# A nanobody against a sugar diacid recognition domain

The target is a sugar diacid recognition domain-containing protein from Gammaproteobacteria, and the sequence used here may be a single domain of it.

Target sequence: MSVYLLDEKLAQKIVERTMDIINCNINIMDAKGRIIASGDLNRVGEIHDGALLALSQGRTVDIDKAVIHSLHGVRPGINLPLKLDGKIIGVIGLTGDPTSLKEFGKLVCMTAEMMLE

The binder is a nanobody (VHH), with three variable loops, CDR1 to CDR3, on a supporting framework.

Starting design: QVQLVESGGGLVQAGGSLRLSCAASGSISSIVIMGWYRQAPGKQREVVATSNDIGIIYYADSVKGRFTISRDNDKNTVDLQMNNLKPEDTADYYCRAVTVGRDSRVRYYWGQGTQVTVSS

Here is the predicted structure of the unmutated complex.
């Protein structure tokens, strides 16, 4: 049986490679919404509301500046489901203005998904 | 327009148990995440446990194995069963709901909190 798991080592490699290309922090969350890799290592282990929302909704969720005062451990950004074989296995999050990140986030997400294959 | 009402706090001896309950009312169809947070005196508010609408559950490491979150999507309630309580669990406990509206806007709602005190 081939069971894919998004492990911390692979996730951190994805973060490092994507951050070489873009100037924003990247987080990768597992299928339970926990940060397993980040450009800010102090955040690893935290539950991420944006990830929980993206997992629940099955789509990209934007967190803008107006709502961050009410959020635990969330900065403005965009959170995109990571898919393997049509199944959501985790979430990639990009920190920054969601409007500026929208199209770039899609490309970064596709790049991350290719690295998982 | 979501209101949250907590109940079940109180004073308990170390090793004892309490069950917290949180009922949501108002515009409840958009609730995605419900959960429990706590804040001890002089400390930052921290997540204890959350449950989303598709059954993803999170527990803080400090409570795993001792606390159990349960969510009833039909009643829009979330309960926290707290077993084997320790003095370190003393805090104000807050229920939180996270909604995503039809306008795609994320909104956060908090209850007023319920005090849990665990004595030695």

The site centers on a target helix bearing D49, L52, L53, L55, S56 and Q57. Beyond it come a loop with R59 and T60, a strand from V61 to I63, a helical stretch with A66 and V67, and a loop from S70 to H72. The target's K32, R34 and I47 lie along another edge. Residues are numbered sequentially along each chain, without an antibody numbering scheme.

All structures and effects on binding described here come from calculation, not experiment. Each round makes one or more substitutions in the template, the best design so far, and is judged against it.

## CDR1 and CDR2 on the helix

Round 1 introduces V32F in CDR1, and the variant is a much poorer predicted binder. The template's valine rests against the target's L53. With phenylalanine, the calculation finds no reliable binding orientation, so there are no new contacts to examine. Both side chains are nonpolar, which suggests that the ring is too large or the wrong shape for this spot.

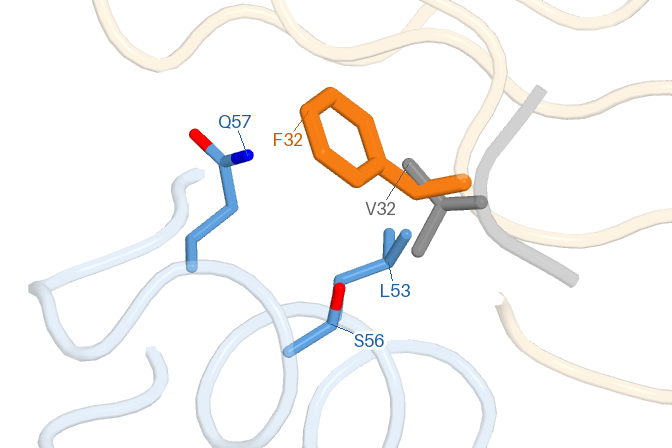
V32F beside target L53, S56 and Q57, with the old side chain in gray, the new one in orange and the target's residues in blue. Only one of the repeated predictions is pictured each time, with dashes for its possible hydrogen bonds; the text counts only contacts that most of the models share.

Round 2 combines I33V in CDR1 with I56W in CDR2, a pair strongly disfavored by the calculation. In the template, the binder's I33 lies on the target's L52 and L53, while its I56 meets the target's K32, L52 and L55. The variant has no dependable modelled complex. Valine could leave a gap and tryptophan could crowd its neighbors, but their effects cannot be separated.

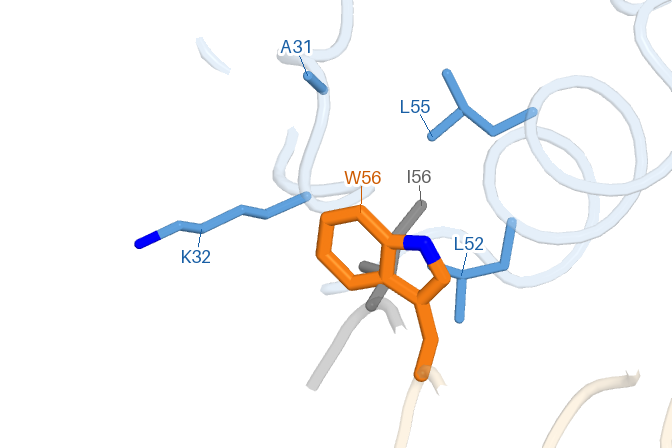
I56W with target A31, K32, L52 and L55.

In round 3, I33F alone is predicted to destabilize the complex. The ring keeps isoleucine's contacts with target L52 and L53 and adds D49. The binder's V32 also reaches target Q57, and its S104 forms hydrogen bonds to the backbone of target T60 and D62. In CDR2, however, I56 loses target K32 and L55, and Y58 loses target I47. The larger residue seems to shift the nanobody, gaining contact on one side at a greater cost on the other.

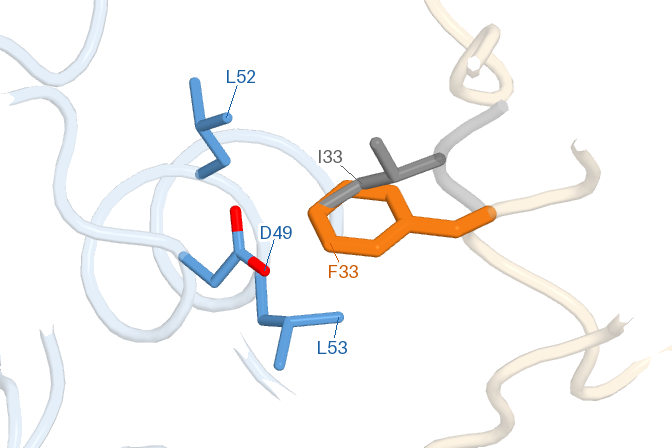
I33F with target D49, L52 and L53.

Round 4 pairs I33V with Y58M and yields a far poorer predicted binder. These substitutions alter the binder's contact with target L52 and L53 and replace the CDR2 ring that lies against target I47. No convincing complex emerges. I33V is shared with round 2, which casts suspicion on the shorter side chain, but it is not isolated in either case. The starting design remains the template.

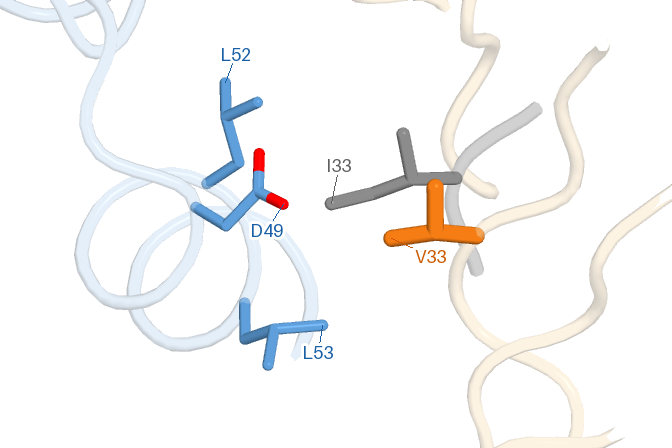
I33V with target D49, L52 and L53.

## CDR3 and the surroundings of the helix

Round 5 makes G101S in CDR3, and the calculation favors it. The glycine has no consistent contact with the target, and the serine only grazes the target's R59. Elsewhere, the binder's N52 gains a hydrogen bond to the backbone of target L52. Serine allows fewer backbone conformations than glycine and might steady the loop, though its own contact hardly explains the gain. G101S is carried into the template.

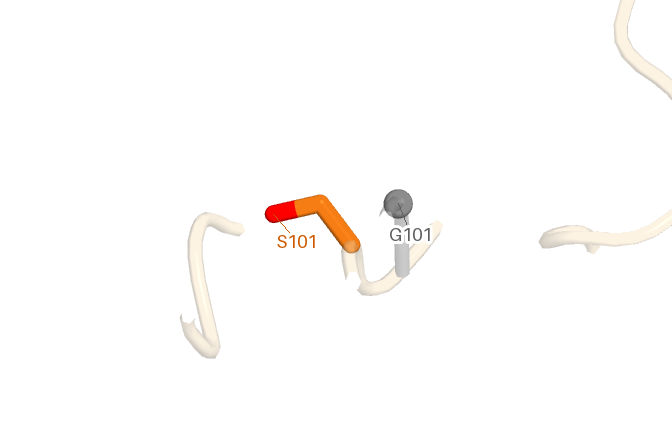
G101S, with no target residue close enough to be drawn.

Round 6 substitutes V106E and Y108F together in CDR3, and they are predicted to destabilize the complex greatly. Glutamate keeps valine's contact with target L53 and adds I63. The ring at binder position 108, now without its hydroxyl, contacts target V67 instead of S70, and the binder's I33 loses a contact it has with D49 in this template. Placing a carboxylate against nonpolar side chains usually carries a desolvation cost. That is a plausible cause, although Y108F may contribute.

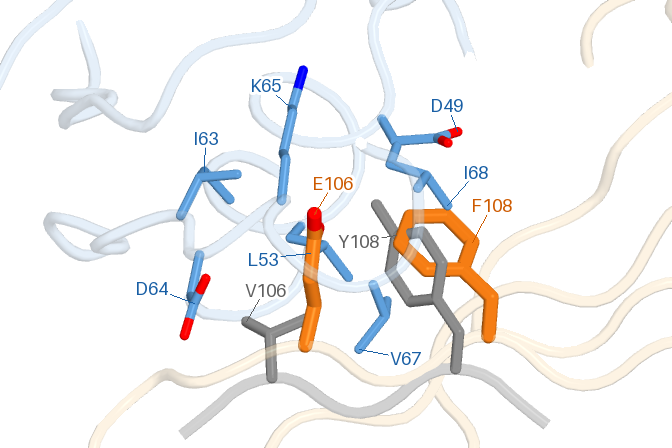
V106E and Y108F with target D49, L53, I63, V67 and neighboring residues.

With I28T in CDR1 and N52F in CDR2, round 7 is heavily disfavored by the calculation. The binder's I28 has no steady partner on the target, whereas its N52 hydrogen-bonds to the backbone of target L52. A phenylalanine side chain cannot make that bond and needs more room, and the variant cannot be placed on the target with confidence. N52F is the likelier cause, but an effect of I28T on the shape of CDR1 is not excluded.

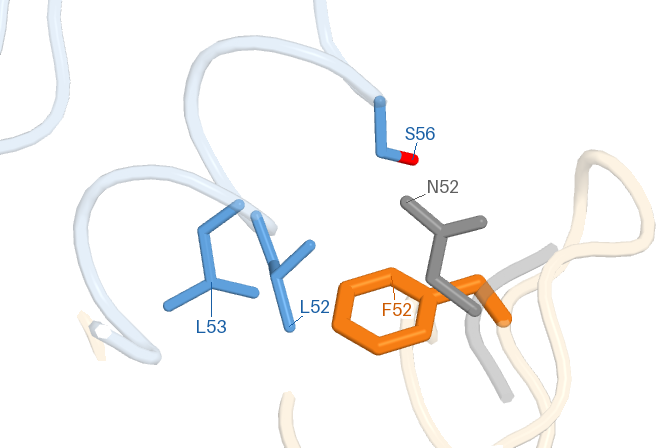
N52F with target L52, L53 and S56.

Round 8 tests V32P, which gives a poorer predicted binder. Proline retains valine's contact with target L53 and adds Q57. The binder's I54 gains target L55, its V100 gains Q57 and V61, and its K64 no longer sits near the like-charged target R34. Against this, the binder's N52 loses its hydrogen bond and its I56 loses target L55. As with I33F, a CDR1 substitution appears to unsettle CDR2, here perhaps by constraining the backbone.

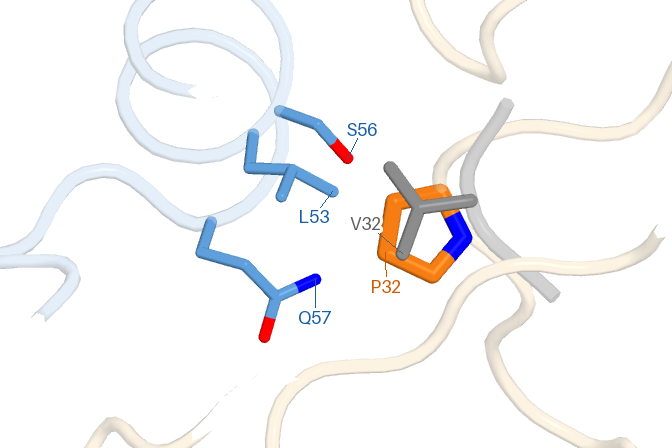
V32P with target L53, S56 and Q57.

In round 9, I33Y and Y108R together are predicted to destabilize the complex severely. The template's I33 touches target D49, L52 and L53, and its Y108 lies against target S70. The variant gives no trustworthy binding orientation. Trouble with a ring at position 33 would agree with round 3, but the new positive charge at 108 could matter as well. The template still carries only G101S.

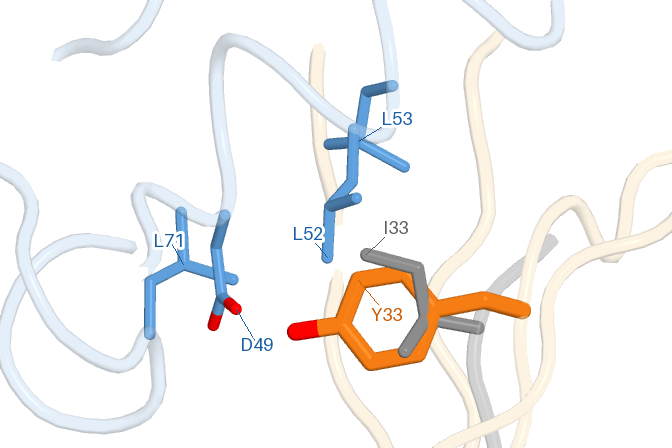
I33Y with target D49, L52, L53 and L71.

## CDR3 between the helix and the strand

Round 10 brings V100L and S104N into CDR3, producing a better predicted binder. Valine at position 100 contacts target L53, while the longer leucine lies against Q57 and V61. Asparagine at 104 preserves the hydrogen bond that serine makes to target R59, and the binder's Y108 gains contact with target D49. Leucine may help by spanning the space between helix and strand, but neither substitution can be credited alone. Both join the template.

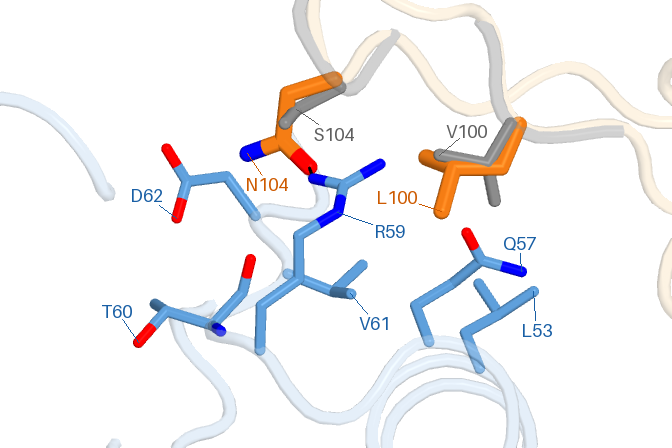
V100L and S104N with target L53, Q57, R59, T60, V61 and D62.

Round 11 makes V98L, also in CDR3, and the calculation favors it strongly. Where valine touches only target L53, leucine reaches D49, L53 and L71. The binder's V32 and D53 gain a contact and a hydrogen bond, respectively, with target Q57, and its framework residue V47 gains contact with target H72. The binder's I33 and Y108 give up their contacts with target D49, including a hydrogen bond from the tyrosine. Leucine probably fills a space between the helix and the L71 loop that valine is too short to occupy. V98L is kept.

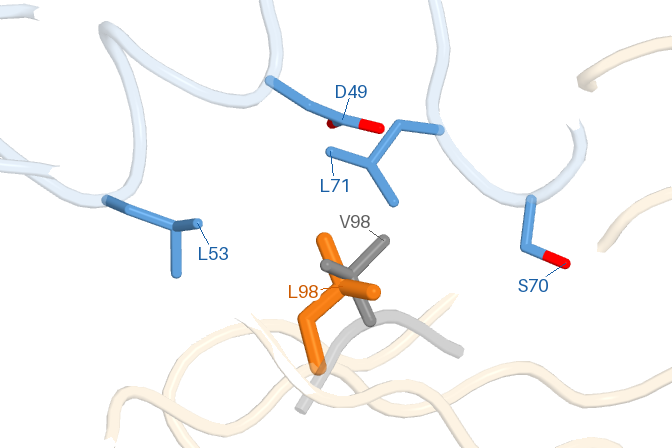
V98L with target D49, L53, S70 and L71.

Round 12 restores glycine with S101G, and predicted binding is essentially unchanged. In this setting both residues hydrogen-bond to target R59 through their own backbone, which requires no particular side chain. Whatever serine contributes in round 5 seems dispensable once the neighboring positions have changed. The template retains S101.

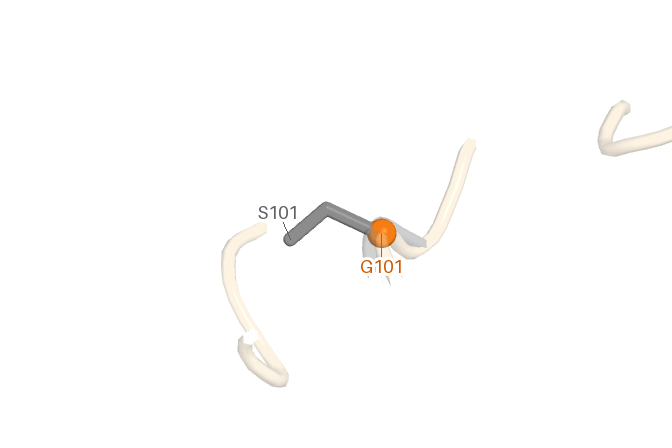
S101G, with no target residue near enough to be shown.

## The flanks of CDR3

In round 13, Y108Q gives a much poorer predicted binder. The tyrosine in the current template lies across target V67 and S70, and glutamine keeps only S70. The binder's R96 and W110 also lose their hydrogen bonds to target S70, and its V47 loses target H72. A flexible, polar side chain seems unable to cover V67 or support the surrounding contacts.

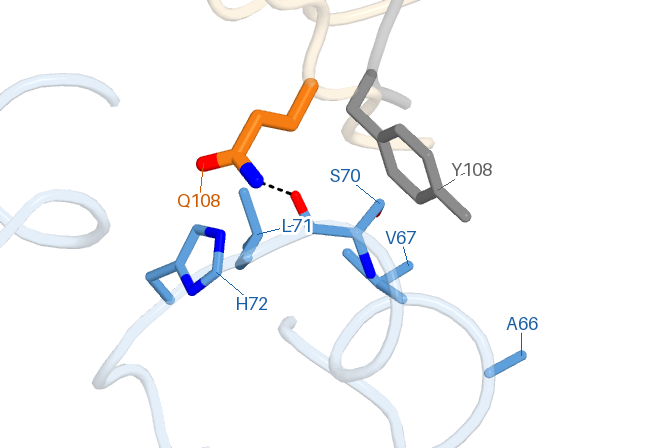
Y108Q with target A66, V67, S70, L71 and H72.

Round 14 places threonine at the same position, and Y108T is strongly disfavored by the calculation. Threonine stays against target S70 and forms a hydrogen bond to it, but contact with V67 disappears, as does the bond from the binder's W110 to S70. The new polar interaction apparently cannot make up for these losses.

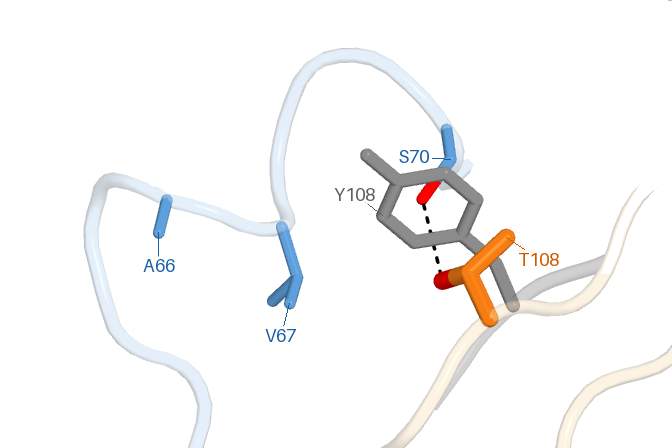
Y108T with target A66, V67 and S70.

Y108I, in round 15, is neither favored nor disfavored to any clear degree. Isoleucine keeps tyrosine's contacts with target V67 and S70 and adds L71. Read alongside glutamine and threonine, this suggests that the position needs enough nonpolar surface to reach V67, and that the ring and hydroxyl are optional. Tyrosine stays in the template.

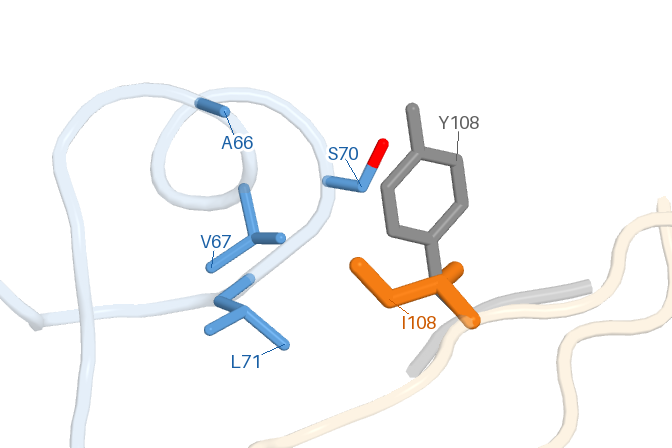
Y108I with target A66, V67, S70 and L71.

Round 16 introduces N104K, which is predicted to destabilize the complex by a wide margin. The template's asparagine hydrogen-bonds to target R59, rests against T60 and makes a backbone-to-backbone hydrogen bond with D62. Lysine loses these interactions and puts a positive charge near R59, and the binder's L100 loses its backbone bond to that arginine too. Repulsion probably displaces this part of the loop, which sits comfortably with neutral serine or asparagine.

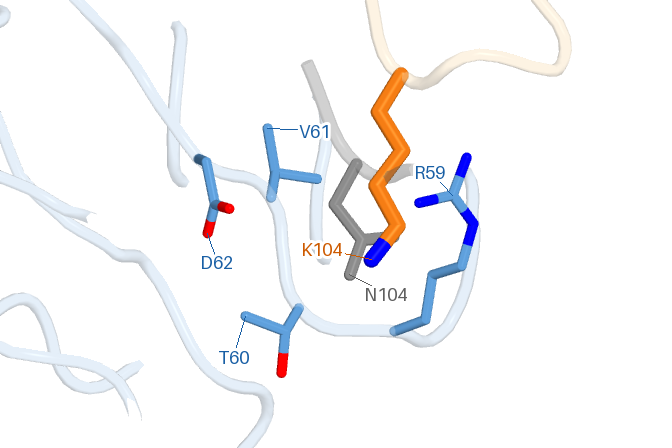
N104K with target R59, T60, V61 and D62.

## The assembled interface

The best design overall is the template from round 11, carrying V98L, V100L, G101S and S104N, all in CDR3. It is a far better predicted binder than the starting design, and its interface is modelled with confidence.

Final design: QVQLVESGGGLVQAGGSLRLSCAASGSISSIVIMGWYRQAPGKQREVVATSNDIGIIYYADSVKGRFTISRDNDKNTVDLQMNNLKPEDTADYYCRALTLSRDNRVRYYWGQGTQVTVSS

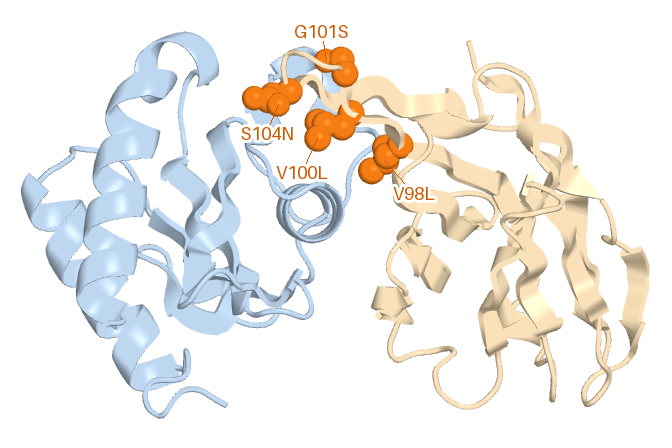
The whole final complex, with the target in pale blue, the binder in pale orange and the side chains that differ from the start as orange spheres.

The predictions favor aliphatic side chains around the target's L53, supplied by the binder's V32, I33, L98 and V106. Leucine at 98, which also reaches target D49 and L71, gives the largest isolated gain. Leucine at 100 extends the packing to target Q57 and V61, and position 108 is best served by a side chain that covers target V67, such as tyrosine or isoleucine. In CDR2, I54, I56 and Y58 lie against the target's S56, L52 and L55, and I47, respectively.

Polar contacts border this patch. The binder's R96 forms a salt bridge with target D49 and joins W110 in hydrogen-bonding to target S70, although neither binder residue is varied here. The binder's N52 bonds to the backbone of target L52, and its D53 to target S56 and Q57. Beside target R59, the predictions favor a neutral hydrogen-bonding residue at 104, while 101 accepts serine or glycine in the final setting.

The calculation argues against phenylalanine at binder positions 32 and 33, proline at 32, glutamine or threonine at 108, and a positive charge at 104. With less certainty, because the substitutions come in pairs, it also discourages valine at 33, a charge at 106 and bulky rings at 52 or 56.